The target is a bacterial type II toxin-antitoxin system mRNA interferase toxin of the RelE/StbE family.

Target sequence: MKAYEIQLSTRAKKQLKKLNPQIRDNIIPEIQKLATERFPNQFKHLTKHITADYRLRIGDYRVLYDVYDEDKVVLILVVGHRRDVYR

Starting minibinder sequence: MLTLEEAEKRARIFADDLLGIKSFNGGELDPEQTNRIRIKRAEKFVERLKELSPGVSSEDLREVILDMADKLAKSPSLREVAEVLRKRASAIQ

The two are predicted to dock like this:
């Protein structure tokens, strides 16, 4: 199976840069795993979010993402604390 | 349920966010792939905006989407996305 390309929105990139480095170090490997497993056990399908279809849970943090199977792309849209990302 | 003001805000945020995509690992993105994904994102946004805004009139939703399309059309790289948005707006009953 070929790996999917991981892409970041400008918003997600800025959000990653603002995270505490220890938290970012926990999140980045989980994002990288999406390239070979786009629906890992801690994923959830979102039905009421305006832009994102899926989320990945990492402790109190969330990664909101979309999957484009035809293009073999995972697009990371939002990264942040669970309190903030669904807004 | 979104109010009209909230729908306008979501459209502004979406429009601002549509330009910037980067490869996670670095490198340049394929322009055609990037454009296809932007179109898919725009189409989903319109459908979700409709679903989340049942209390907003069709006329008001069309205007939100057309205004977004007009702003996007100012960027050459987003003109096709803007046309997709205009087509979707005209289909709102």
């Amino acid at each position: 199976m070929k790996a999917y390309e991981i892409q970041l929105s400008t918003r997600a990139k800025k959000q990653l840069k603002k995270l505490n480095p220890q938290i970012r170090d926990n999140i980045i490997p989980e994002i990288q795993k999406l390239a070979t497993e786009r629906f890992p056990n801690q994923f959830k399908h979102l039905t009421k979010h305006i832009t994102a279809d899926y989320r990945l849970r990492i402790g109190d943090y969330r990664v909101l993402y979309d999957v484009y199977d035809e293009d073999k792309v995972v697009l990371i849209l939002v990264v942040g604390h669970r309190r903030d990302v669904y807004r | 349920m979104l109010t009209l003001e909230e729908a306008e805000k979501r459209a502004r945020i979406f429009a601002d966010d549509l330009l910037g995509i980067k490869s996670f690992n670095g490198g340049e993105l394929d322009p055609e792939q990037t454009n296809r994904i932007r179109i898919k994102r725009a189409e989903k946004f319109v459908e979700r905006l409709k679903e989340l805004s049942p209390g907003v009139s069709s006329e008001d939703l069309r205007e939100v989407i057309l205004d977004m399309a007009d702003k996007l059309a100012k960027s050459p790289s987003l003109r096709e996305v803007a046309e997709v948005l205009r087509k979707r707006a005209s289909a709102i009953q």

All structures and binding effects described here are computed predictions rather than measurements.

## Mutant 1

S23L+I37Y is predicted to be strongly damaging relative to the starting design, which remains the baseline. Binder L23 rests against target E5 and Q7, while Y37 trades contact with target D71 for Q7 and L75. Elsewhere, binder G20 loses its backbone pairing with target T10. The larger side chains may shift the binder, though neither can be blamed alone.

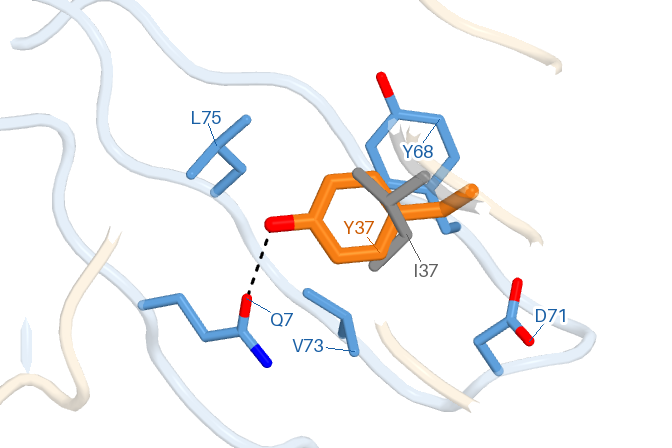
I37Y near target Q7, Y68, V73 and L75, with the old side chain gray, the new one orange and target residues blue. In every panel, a dashed line is a polar contact in that particular model; a bond that most other predictions lack is treated as absent in the text.

## Mutant 2

I21Y+R48T+L49N is predicted to be damaging. On the binder's strand, I21 fits against target Q7, S9 and L75, but tyrosine keeps only L75, suggesting a poorer fit. In helix 2, T48 and N49 still meet target I50, although the arginine's bonds to target H49 and D53 disappear.

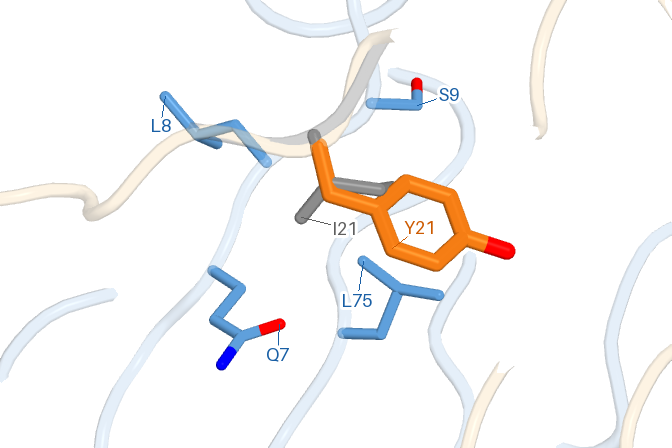
I21Y beside target Q7, L8, S9 and L75.

## Mutant 3

For I37K+K40R, both in helix 2, the predicted effect is severely damaging. K37 gains a hydrogen bond to target Q7, but neither new residue retains contact with target D71. Placing a charge against target Y68 and V73, where isoleucine offers a nonpolar surface, may also be costly.

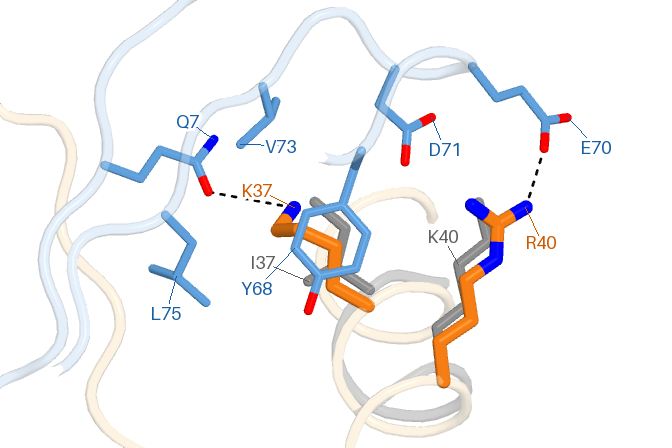
I37K+K40R with target Q7, Y68, E70, D71 and V73.

## Mutant 4

F24W+Q33R+R48T is predicted to be advantageous and becomes the baseline. In the loop after the binder's strand, W24 preserves the backbone hydrogen bond to target I6 and the packing against I6, L8, I28, I31 and Q32, and also reaches L16. In helix 2, R33 exchanges hydrogen bonds to target Q7 and D71 for a salt bridge with E5 and contact with V73. T48 keeps only target I50. Fuller hydrophobic burial and the new charge pair are plausible causes, but neither is tested alone.

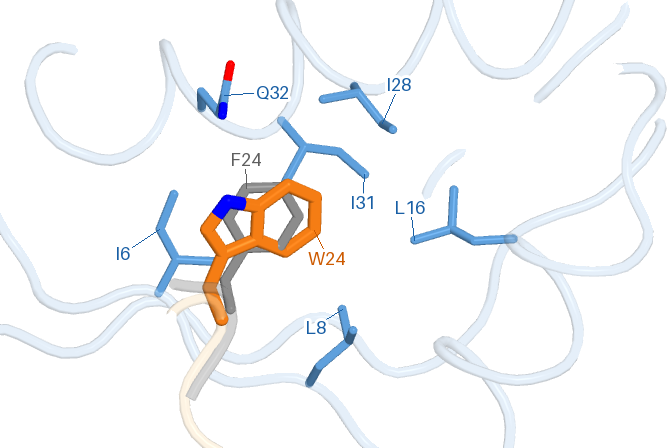
F24W among target I6, L8, L16, I28, I31 and Q32.

## Mutant 5

S23M+L49N+L52K is predicted to be tolerated, with little change, so the baseline stands. M23 on the strand settles against target E5. In helix 2, N49 only grazes target I50, and K52 leaves it for target K48. These helix positions seem to contribute modestly, unless the methionine offsets a loss.

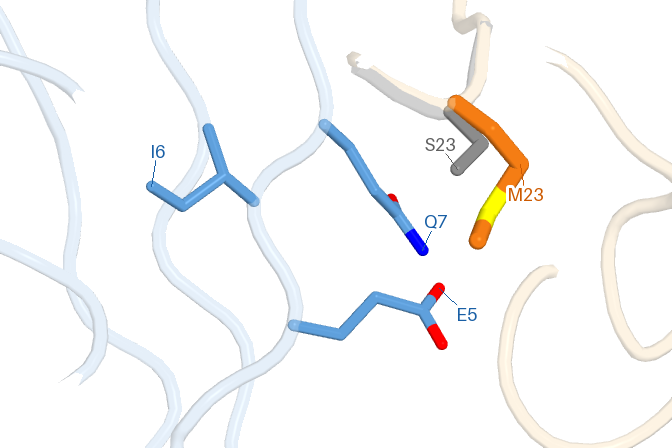
S23M alongside target E5, I6 and Q7.

## Mutant 6

The prediction for I21A+L52F is strongly damaging. Alanine is too short to cover target Q7, S9 and L75, and neighboring binder G20 loses its backbone pairing with target T10. F52 spreads across target K48, H49 and I50, which apparently cannot make up for a loosened strand.

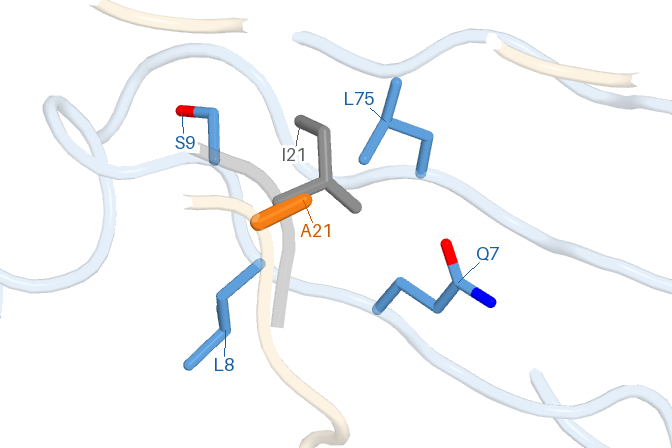
I21A facing target Q7, L8, S9 and L75.

## Mutant 7

D17E+L29R+R33K is expected to be very damaging. E17 in helix 1 stays at the fringe of target R11, and K33 reproduces the arginine's contacts. The clearest local loss is in the binder's loop, where L29 lies against target Q7 but R29 finds no stable partner. That packing may matter, although the contacts do not fully explain so large an effect.

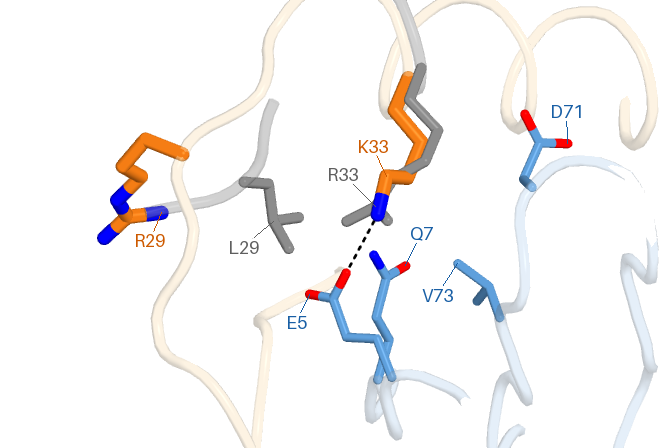
L29R+R33K near target E5, Q7, D71 and V73.

## Mutant 8

Together, R41E+K44N in helix 2 are predicted to be damaging. N44 gives up the lysine's salt bridges to target D53 and D66. E41 hydrogen-bonds to target Y68 but brings a negative charge close to D66. This acidic patch probably prefers positive partners.

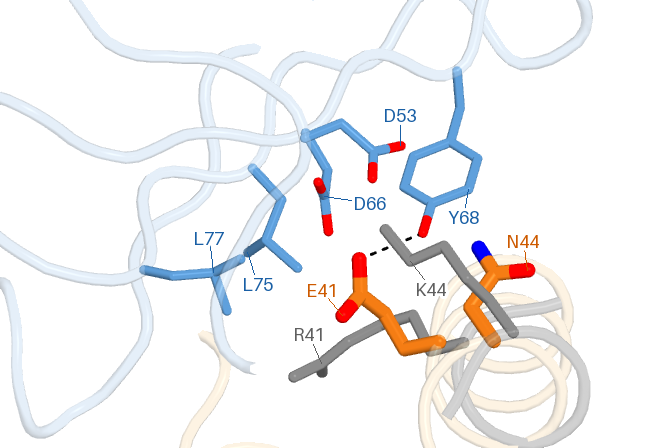
R41E+K44N opposite target D53, D66, Y68 and L75.

## Mutant 9

E6R+K44L has a damaging predicted effect. Binder position 6, in helix 1, makes no lasting target contact with either side chain. Leucine at 44 cannot form salt bridges with target D53 and D66 and hardly reaches D53, making the missing lysine the likelier cause.

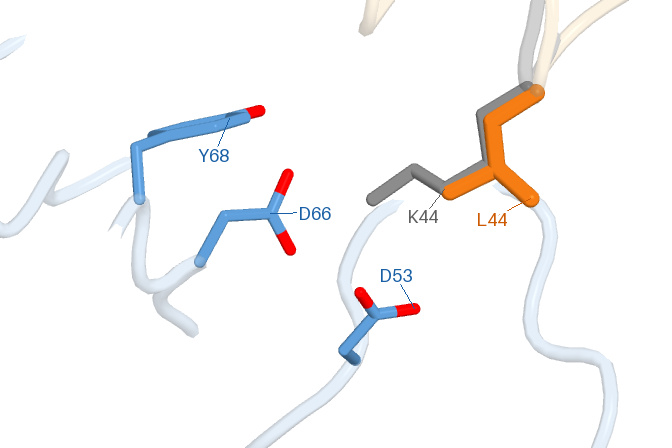
K44L with target D53, D66 and Y68.

## Mutant 10

E6H+S23W+R41E is predicted to be severely damaging. H6 has no stable target partner, W23 lies over target E5 and Q7, and E41 again approaches target D66. Binder I21 and R33 also lose contact with target S9 and V73, respectively. Charge repulsion and extra bulk on the strand could both contribute.

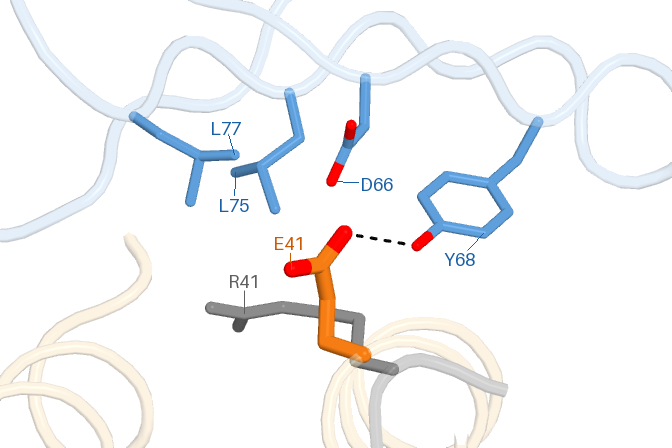
R41E beside target D66, Y68, L75 and L77.

## Mutant 11

With G20A+R33Q+I37V, the computed effect is damaging. A20, just before the strand, keeps the hydrogen bonds to target T10, and V37 keeps the isoleucine's partners with a smaller surface. Q33 replaces the salt bridge to target E5 with hydrogen bonds to E5, Q7 and the D71 backbone. Weaker charge pairing or thinner packing may be responsible, but the contacts show no clear cause.

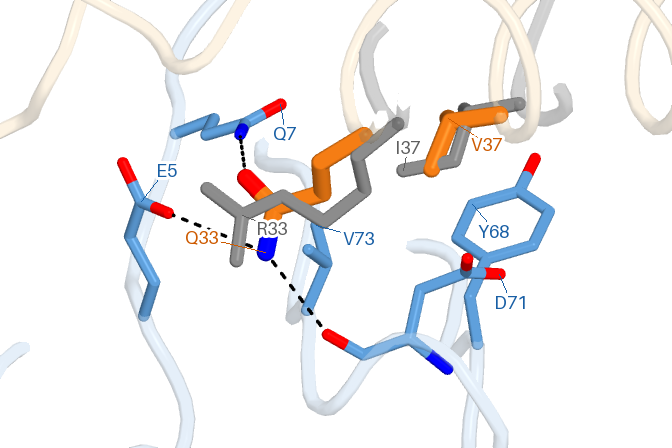
R33Q+I37V near target E5, Q7, Y68, D71 and V73.

## Mutant 12

L29H+I37G+F45L is predicted to be strongly damaging. In the baseline, L29 meets target Q7, I37 meets target Y68, D71 and V73, and F45 meets target I50. The mutant cannot be placed reliably on the target, so its contacts are unknown. Glycine removes a packing side chain and may also destabilize helix 2.

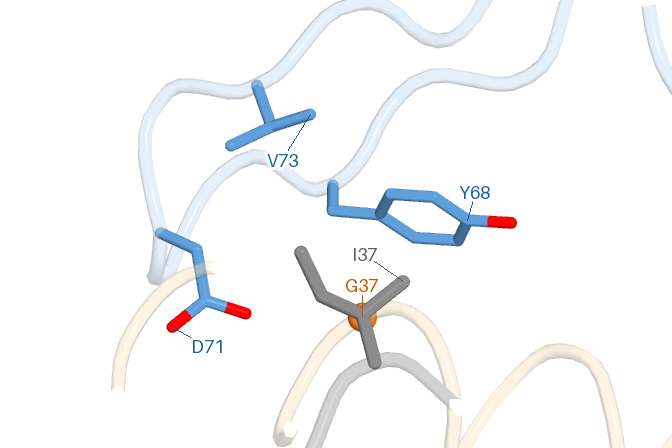
I37G with target Y68, D71 and V73.

## Mutant 13

The combination R10M+D17Y+R33Y is expected to be very damaging. In helix 1, M10 keeps target I50 but loses a hydrogen bond to T51, while Y17 gains packing on target R11, T51 and V78. Y33 forfeits the salt bridge to target E5, and binder R41 leaves target L75 for polar contacts. The new interactions apparently do not repay those they displace.

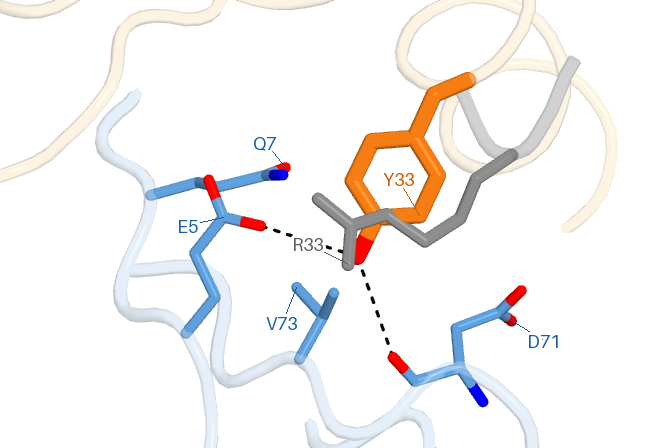
R33Y beside target E5, Q7, D71 and V73.

## Mutant 14

T48R+L66N is predicted to be tolerated but essentially neutral, and is not carried forward. Restoring R48 recovers its hydrogen bond to the target H49 backbone and its salt bridge with target D53. Binder position 66, in helix 3, stays out of the interface. Unless L66N masks a gain, these polar bonds add little, perhaps because water competes for them.

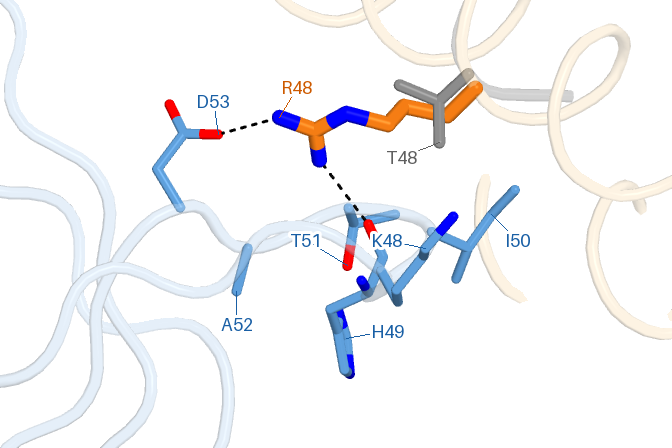
T48R along the target loop from K48 to D53.

## Mutant 15

I21L+F45M+T48F is predicted to be damaging. Although the same size as isoleucine, L21 keeps only target L75 and loses Q7 and S9, suggesting that shape matters on the strand. In helix 2, M45 lets go of target I50, while F48 covers target K48, H49 and I50 without rescuing the design.

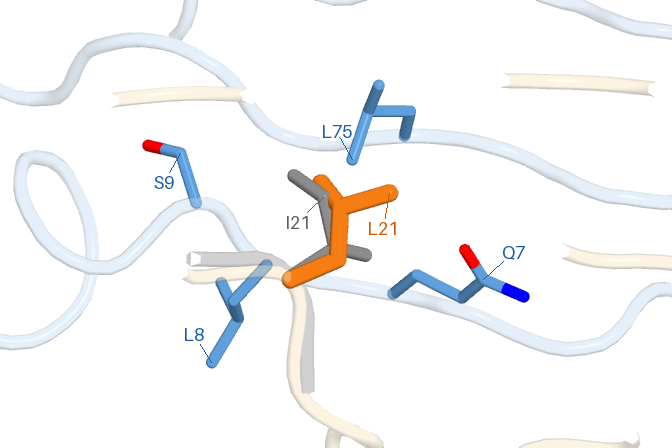
I21L facing target Q7, L8, S9 and L75.

## Mutant 16

For K22V+K44R the predicted effect is advantageous, and both mutations join the baseline. V22 retains the backbone pairing with target L8 and adds packing against it, and valine's branched shape generally suits a strand. R44 loses the salt bridge to target D66 but keeps that to D53, and hydrogen-bonds to the backbones of target H49, I50 and A52. Arginine's broad, donor-rich tip is well suited to such a loop. Either mutation, or both, could supply the gain.

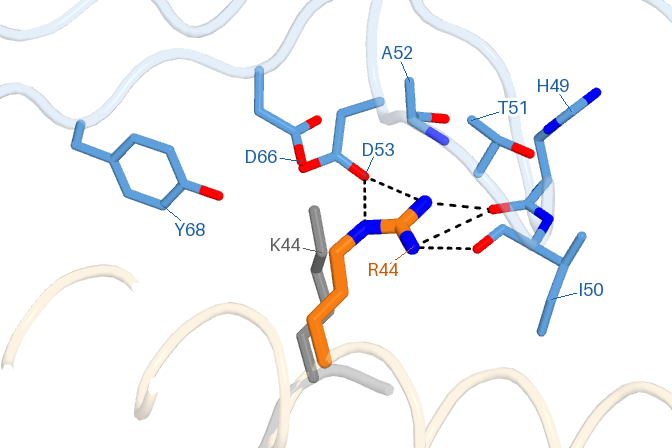
K44R with target H49, I50, A52, D53 and D66.

## Mutant 17

R41V+F45N is predicted to be severely damaging. These shorter helix 2 residues largely give up their packing, V41 on target L75 and N45 on target I50. Binder R44 also swaps its bonds to target H49 and I50 for T51 and D66. The original pair may both cover hydrophobic surface and help position that arginine.

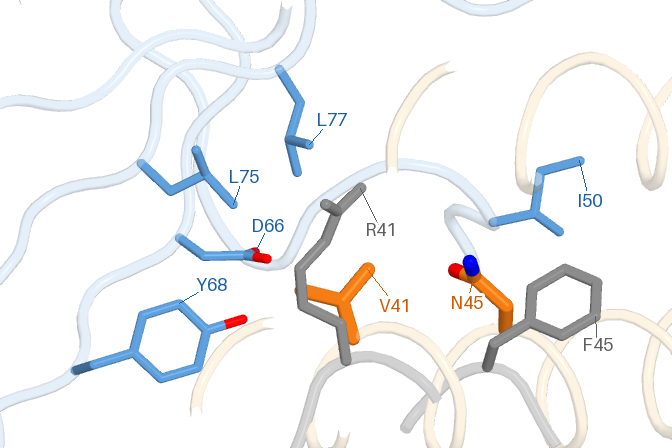
R41V+F45N opposite target I50, D66, Y68 and L75.

## The final design

The best design overall carries K22V+F24W+Q33R+K44R+R48T, from mutants 4 and 16. It is predicted to bind better than the starting design, and its interface is modelled with confidence.

Final sequence: MLTLEEAEKRARIFADDLLGIVSWNGGELDPERTNRIRIKRAERFVETLKELSPGVSSEDLREVILDMADKLAKSPSLREVAEVLRKRASAIQ

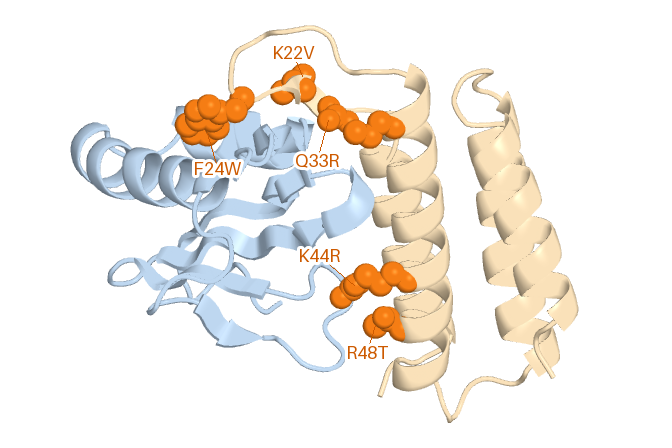
The final complex, with the target pale blue, the binder pale orange and side chains that differ from the start as orange spheres.

## What the target wants

Every mutant combines mutations, so preferences at single positions are inferences. The predictions favor a binder whose backbone at positions 20, 22 and 24 pairs with target T10, L8 and I6. They favor branched nonpolar residues along this segment, isoleucine at 21 and valine at 22, and a large aromatic at 24 that reaches toward target L16.

Along helix 2, the favored pattern is hydrophobic packing bordered by positive charge. Binder I37 fits against target Y68 and V73, and binder F45 covers target I50. Basic residues at binder positions 33, 36 and 40 pair with target E5, E70 and D71. Binder R41 lies on target L75, and R44 engages target D53 and the loop backbone before it. Binder positions 48, 49 and 52 appear more permissive.

The predictions argue against designs that replace binder I21 or I37, give up the packing of L29 or F45, put an acidic residue at 41 near target D66, or remove the positive charge at binder position 33 or 44.